Side-chain changes in a minibinder against NAD-specific glutamate dehydrogenase

Target, from a bacterial NAD-specific glutamate dehydrogenase: MNVEELNPFKNVQKIIKKTCEDLNLSESVYELIKEPARVLEVNIPVKMDDGSIKVFKGYRSQHNNSIGATKGGVRFHQNVNLDEVKALSIWMTFKCAIANLPFGGGKGGIIVDPKTLSKGELERLSRGYVDKLYEIIGEDIDIPAPDVNTNGEIIAWMADEYNKAFKTK

Starting binder, 86 residues: GNLLKPGYDEAKFEAFMDKFEAKGEELVKEYPNETLDSVAEKNKKVLKSMDYKAFFNLDEVAKVFGSVDKFFNFYSQLVVYIKYKR

Here is the predicted structure of the unmutated complex.
Amino acid sequence: MNVEELNPFKNVQKIIKKTCEDLNLSESVYELIKEPARVLEVNIPVKMDDGSIKVFKGYRSQHNNSIGATKGGVRFHQNVNLDEVKALSIWMTFKCAIANLPFGGGKGGIIVDPKTLSKGELERLSRGYVDKLYEIIGEDIDIPAPDVNTNGEIIAWMADEYNKAFKTK
Amino acid sequence: GNLLKPGYDEAKFEAFMDKFEAKGEELVKEYPNETLDSVAEKNKKVLKSMDYKAFFNLDEVAKVFGSVDKFFNFYSQLVVYIKYKR
């Protein structure tokens, strides 16, 4: 097994390229969809329960916004990495297209083991993620949703923080 | 075009997609020493055994992909390639 087979982003690109060739689509179509339109990496400072500050790394990938806002989950997991987030955002584009939904694919993640956090720490992390991203998310731009180790409560914290950040900033 | 039948059950289709993705992940874990293409062929058999006819407009699928079989290849490969990781 070669190194490219272990990289989910490279694997998705290979499938997309093969599909474009099989459908006789121009090389320009492949070039437009092989990469996300925008990817952000953020560092999220969180005041921990013990008073210390810990900085968490997070990502958001917005694959294609040509037909509408991007949409996709935010996963909290210690094995989150950028290539995985990018690959999953591309998958979300095709999943939405298959389901005939008016969204492009988005995906986010935070490198964290949520079991090591109190509920308060998890809330502050979730709000901190939005504080770093609020300018590029929202119902007309990019819609976060639940995914691995995230749920409706976490998304509600993010939505609440989005409204606060947008009004005060 | 629209790859899904008019009036399809949206909740059941989401469950169908979730189930197919989960089975693809199981296959990748079950066959860690096989090539991704070999695992994708197993995943294609899973997709064909599922109730895809309840959701997909097969005429439109064939029109867009050139054949239903090519669509099955695309979908089953994509699921496996995304789920494969150490």

The site on the target is mostly helical. Val12, Ile15, Leu88, Trp91, Phe94, Ile98 and Ala99 form a nonpolar surface, bordered by polar residues such as Asn11, Glu84 and Lys95. The binder meets it with its fourth helix, part of its first helix and the loops at both ends.

All structures and effects on binding described here are computed, and none is measured. Each trial alters the template, meaning the best design so far, and is compared with it.

1. Y8W replaces a binder loop tyrosine that hydrogen-bonds to the backbone of target Ala99. Predicted affinity is essentially unchanged, and the template stays. Tryptophan rests against Ala99 without that bond, so added packing may make up for its loss.

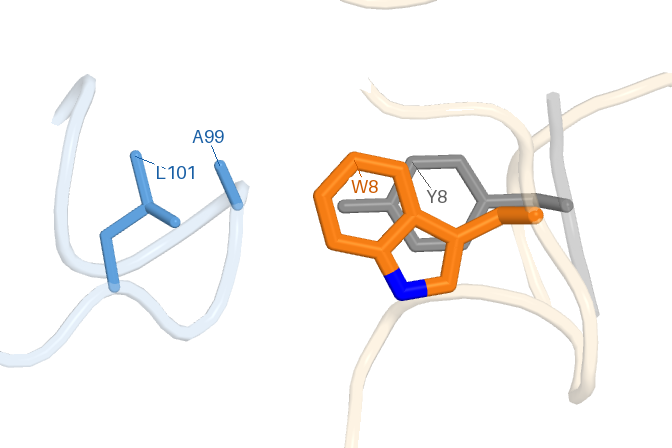
Y8W beside target Ala99 and Leu101, with the old side chain in gray, the new one in orange and target residues in blue. The close-ups each come from a single predicted structure, whose polar contacts are dashed; the text goes by what most predictions agree on, which may be fewer bonds.

2. Y81A removes a ring in the binder's fourth helix that lies against target Asn11 and Ile15. The change is predicted to stabilize the complex and enters the template. Alanine still touches Asn11, while binder Leu36 now reaches Asn11 too and binder Gln77 meets Ile15. The ring may have kept its neighbors away from this target helix.

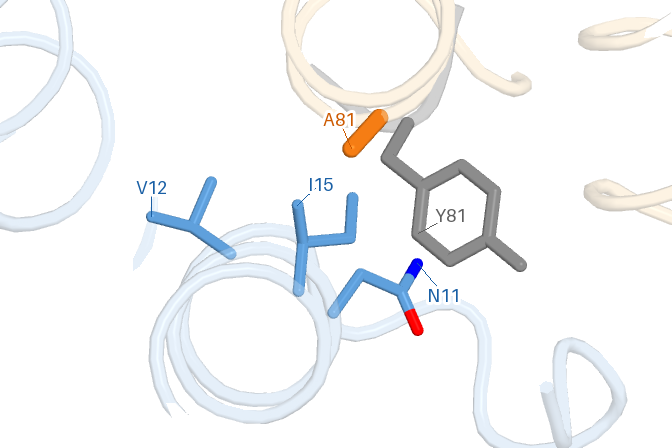
Y81A with target Asn11, Val12 and Ile15.

3. Q77L makes a fourth-helix residue touching target Ile15 nonpolar. Predicted affinity decreases, so glutamine stays. Leucine keeps that contact, but binder Ala81 parts from target Asn11 and binder Lys85 from target Leu6, suggesting that the helix sits less well.

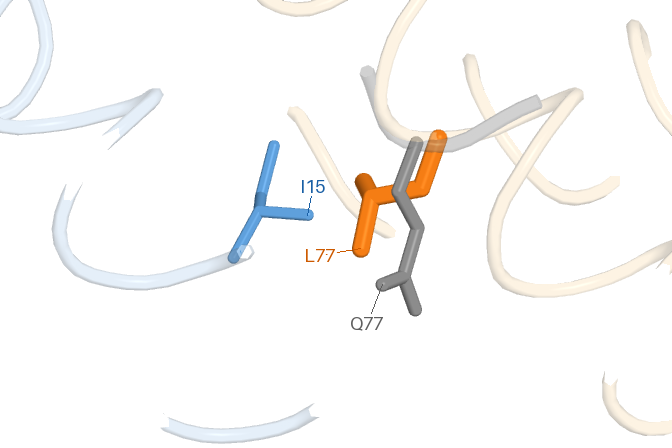
Q77L beside target Ile15.

4. L78V shortens a fourth-helix side chain lodged among target Val12, Trp91 and Phe94. The variant is expected to be a weaker binder and is set aside. Valine touches target Ile15 and Trp91 but misses Val12 and Phe94, probably because it lacks leucine's reach.

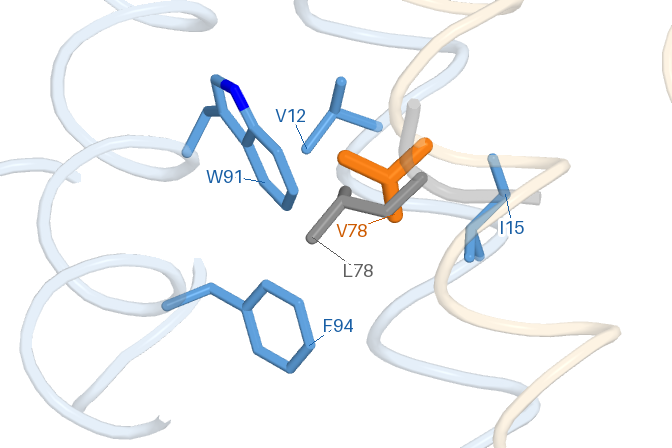
L78V among target Val12, Ile15, Trp91 and Phe94.

5. R86Q neutralizes the binder's terminal side chain, which forms a salt bridge with target Glu84 but lies near the like charge of target Arg75. Predicted affinity holds steady, and arginine is retained. Glutamine rests on target Pro8 instead; losing an attraction and a repulsion together may cancel out.

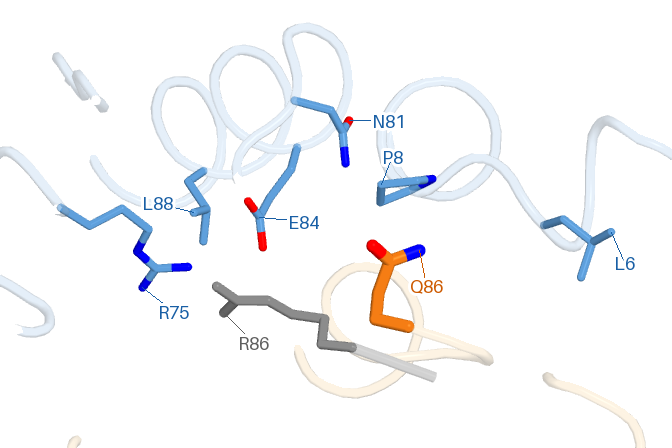
R86Q with nearby target residues, including Pro8, Arg75 and Glu84.

6. Y84F takes the hydroxyl off a binder loop residue that grazes target Leu6. The complex is predicted to be about as stable as before, leaving the template as it is. Phenylalanine leans on target Glu5, a peripheral contact that seems to add little.

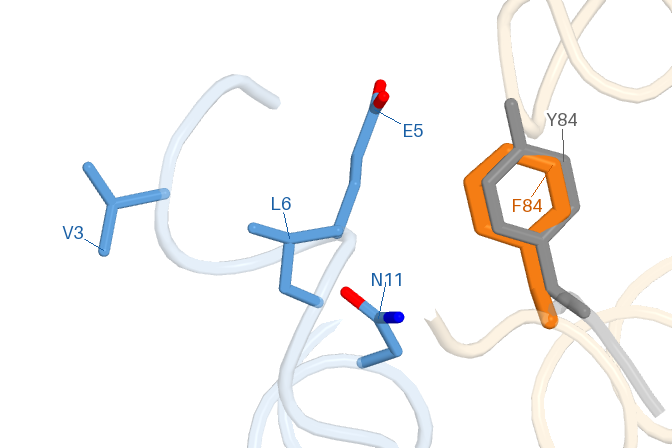
Y84F near target Val3, Glu5, Leu6 and Asn11.

7. F74L and Y84M come together. In the binder, Phe74 of the fourth helix contacts target Ile15, Thr19 and Phe94, while Tyr84 only brushes target Leu6. Predicted affinity increases greatly, and both changes are carried forward. Leu74 keeps Thr19 and Phe94, and Met84 makes no lasting contact. Binder Leu36 gains target Ile15 and binder Phe71 gains target Phe94, although binder Met17 and Phe56 lose contacts. A smaller residue at 74 may let its neighbors settle in, but neither change can be credited alone.

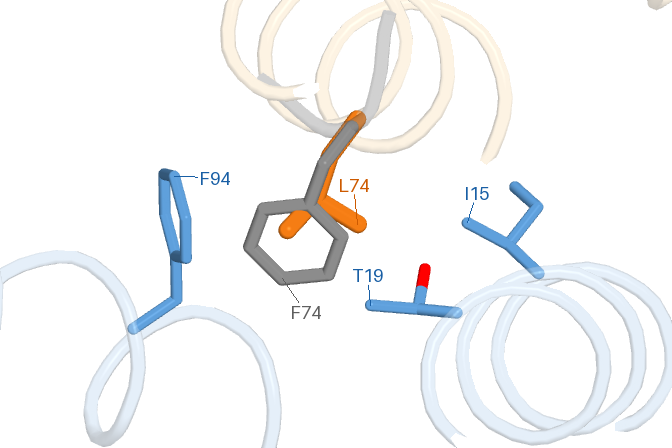
F74L with target Ile15, Thr19 and Phe94.

8. R86Y replaces the binder's terminal arginine, which in this template lies near target Arg75. Predicted affinity hardly moves, and the change is dropped. Tyrosine lies against target Glu84 and removes the charge repulsion, but this chain end appears to matter little.

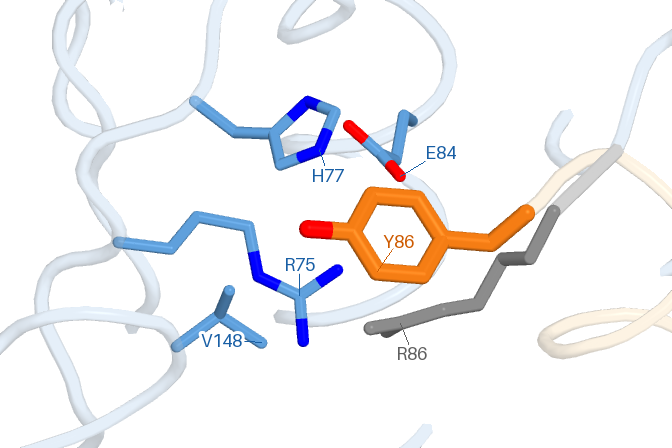
R86Y near target Arg75, His77, Glu84 and Val148.

9. F71E puts a carboxylate in place of a fourth-helix ring that contacts target Phe94 and Ile98. This is predicted to destabilize the complex severely, so phenylalanine remains. Glutamate finds no stable partner, and the binder shifts on the target. The likely cause is that a charged group cannot replace a ring on this nonpolar patch.

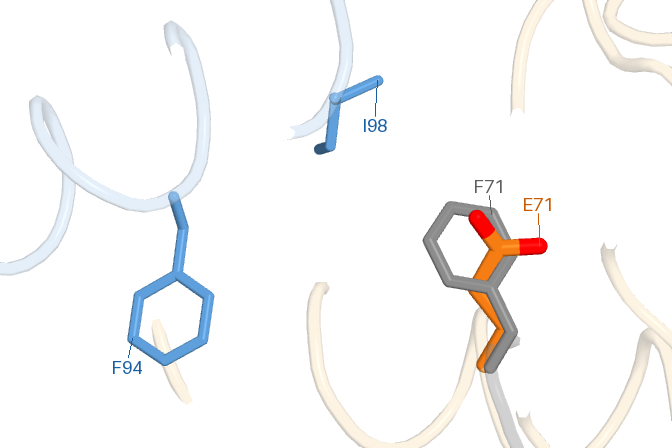
F71E beside target Phe94 and Ile98.

10. A81Y returns tyrosine to the position where binder Ala81 touches target Asn11. The result is expected to be a much weaker binder, and alanine stays. The ring reaches target Asn11 and Ile15, and binder Leu36 loses both. Together with trial 2, this suggests that a bulky residue here competes with Leu36 for the same surface.

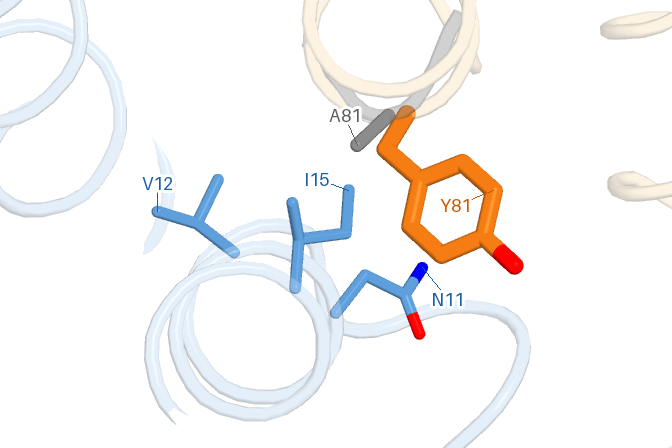
A81Y with target Asn11, Val12 and Ile15.

11. Q77E adds a negative charge to the binder residue lying against target Ile15. Predicted affinity is about the same, and the template keeps glutamine. Glutamate holds Ile15 and forms a salt bridge with target Lys18, while binder Leu36 loses Ile15. That loss, or the cost of stripping water from the charges, may offset the new pair.

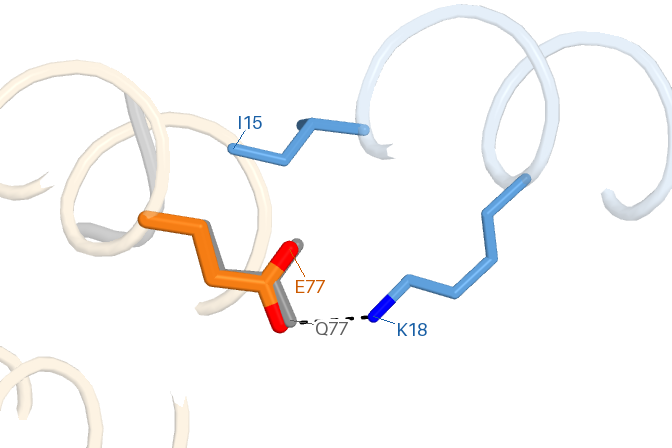
Q77E beside target Ile15 and Lys18.

12. Y75M exchanges a fourth-helix ring touching target Trp91, Phe94 and Ile98 for a flexible chain. Predicted affinity increases, making this the new template. Methionine touches only Phe94, but binder Met17 now meets target Trp91 and Lys95, and binder Asn2 hydrogen-bonds to target Asn100. The slimmer side chain may give the first helix room to approach.

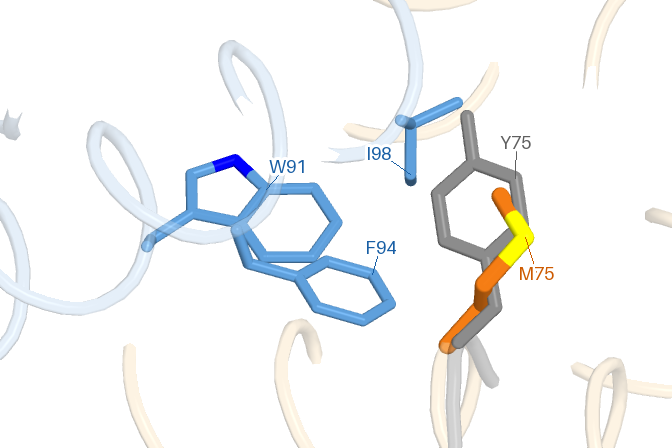
Y75M among target Trp91, Phe94 and Ile98.

13. L4W enlarges a residue in the binder's opening loop that sits on target Ile98 and Ala99. A large decrease in affinity is predicted, and leucine is kept. Tryptophan touches the same two residues. Elsewhere, binder Phe65 loses target Leu23 while other contacts form, so the contacts do not readily explain so large a drop.

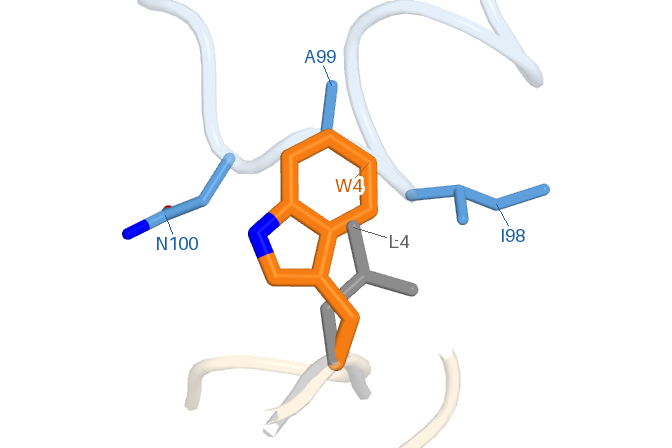
L4W with target Ile98, Ala99 and Asn100.

14. I82T places a smaller, more polar residue where the fourth helix meets target Val12, Ala87, Leu88 and Trp91. The variant is expected to be a stronger binder and becomes the template. Threonine retains only Ala87 and Leu88. However, binder Lys85 gains a hydrogen bond to the backbone of target Asn79, and binder Glu21 and Leu36 settle against target Lys95 and Ile15, respectively. Less bulk may again improve the surrounding fit.

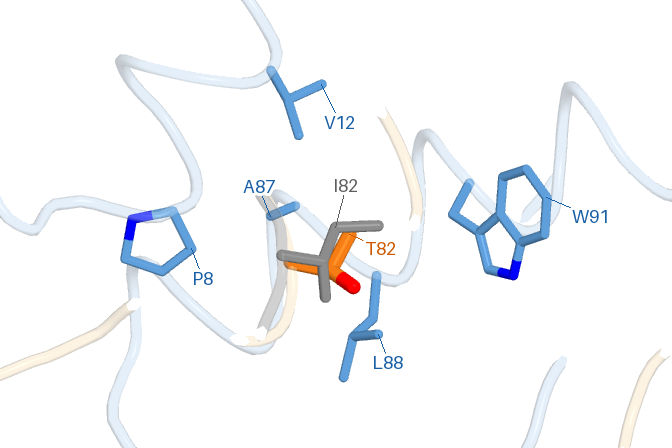
I82T among target Pro8, Val12, Ala87, Leu88 and Trp91.

15. F13V and L36Q are paired. Phe13, in the binder's first helix, skims target Ile98, and Leu36, in its second, contacts target Asn11 and Ile15. The pair is predicted to destabilize the complex greatly, and neither is kept. Val13 touches target Ala99, Gln36 has no persistent contact, and the binder moves, parting its Phe71 from target Phe94. Losing the leucine's packing is a plausible cause, though the two effects cannot be separated.

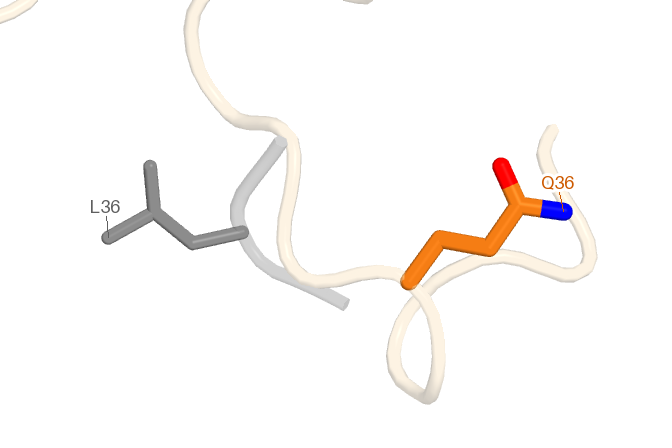
L36Q, with the old binder superimposed on the new pose.

16. T35S removes a methyl group from a binder loop residue that has no regular contact with the target. Predicted affinity stays level, and the template is unchanged. Serine makes no lasting contact either, which probably explains the indifference.

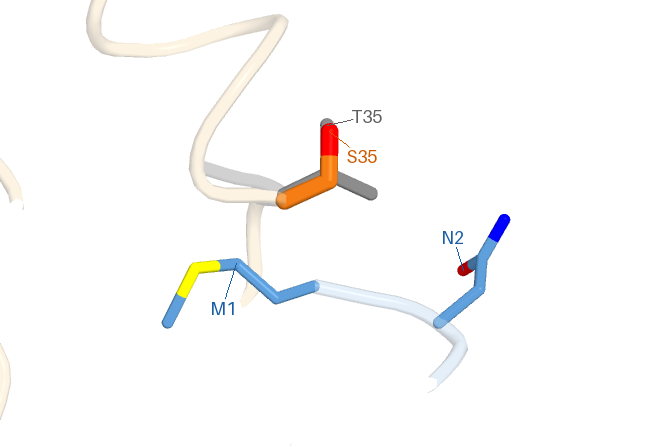
T35S with target Met1 and Asn2.

17. L4Y substitutes tyrosine for the binder leucine on target Ile98 and Ala99. Predicted affinity decreases, so leucine stays. Tyrosine only grazes Ile98, and binder Leu3 loses its contact there. Given the tryptophan result, this loop position seems poorly suited to large rings.

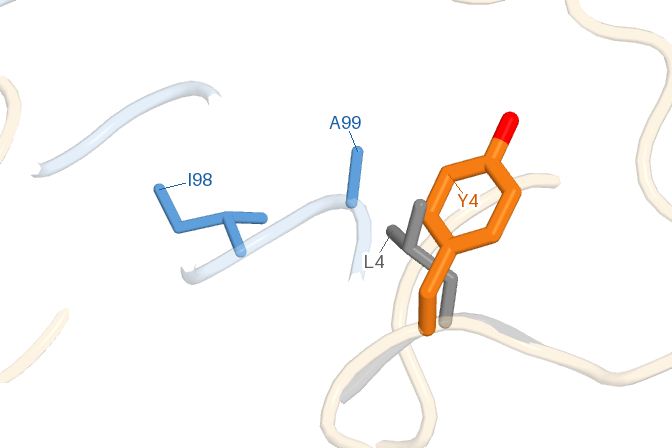
L4Y beside target Ile98 and Ala99.

18. T82Y introduces a ring where binder Thr82 touches target Ala87 and Leu88. This variant is expected to be a far weaker binder and is discarded. Tyrosine contacts target Leu88 and Trp91, while binder Lys85 loses its packing against target Glu84. Threonine ranks above both isoleucine and tyrosine, consistent with limited room here.

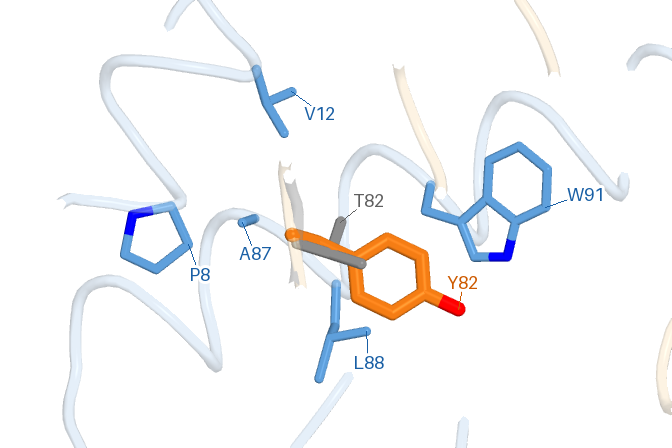
T82Y among target Pro8, Val12, Ala87, Leu88 and Trp91.

The best design carries F74L, Y75M, Y81A, I82T and Y84M. Its interface is modelled with confidence, and its predicted affinity is far above that of the start.

Its sequence: GNLLKPGYDEAKFEAFMDKFEAKGEELVKEYPNETLDSVAEKNKKVLKSMDYKAFFNLDEVAKVFGSVDKFFNLMSQLVVATKMKR

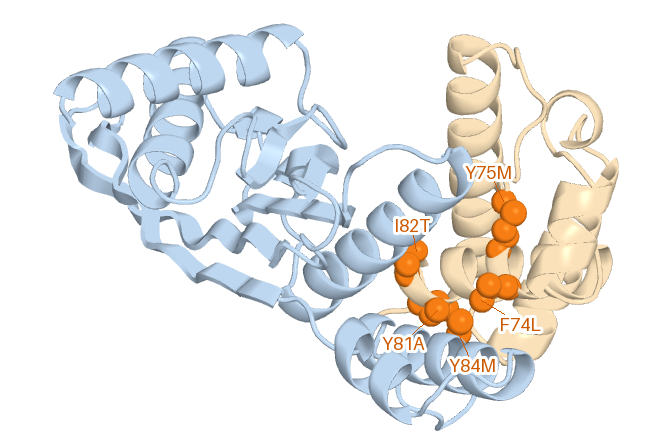
The whole final complex, with the target in pale blue, the binder in pale orange and side chains that differ from the start as orange spheres.

For this target, the predictions favor a nonpolar binding face centered on the binder's fourth helix. They support an aromatic Phe71 against target Phe94 and Ile98, and a Leu78 long enough to span target Val12, Ile15, Trp91 and Phe94. On the flanks, they favor binder Leu4 on target Ile98 and Ala99 and, less certainly, binder Leu36 on target Asn11 and Ile15. The modelled interface also has salt bridges from binder Glu21 to target Lys95 and from binder Lys85 to target Glu84, though no trial tests them directly.

Around these anchors, the predictions favor modest size in the binder: alanine at 81, threonine at 82, methionine at 75 and possibly leucine at 74, with polar glutamine or glutamate at 77. They argue against large rings at 4, 81 and 82, a negative charge at 71, a shorter side chain at 78 and leucine at 77. The single changes tried at binder loop positions 8, 35, 84 and 86 make little predicted difference.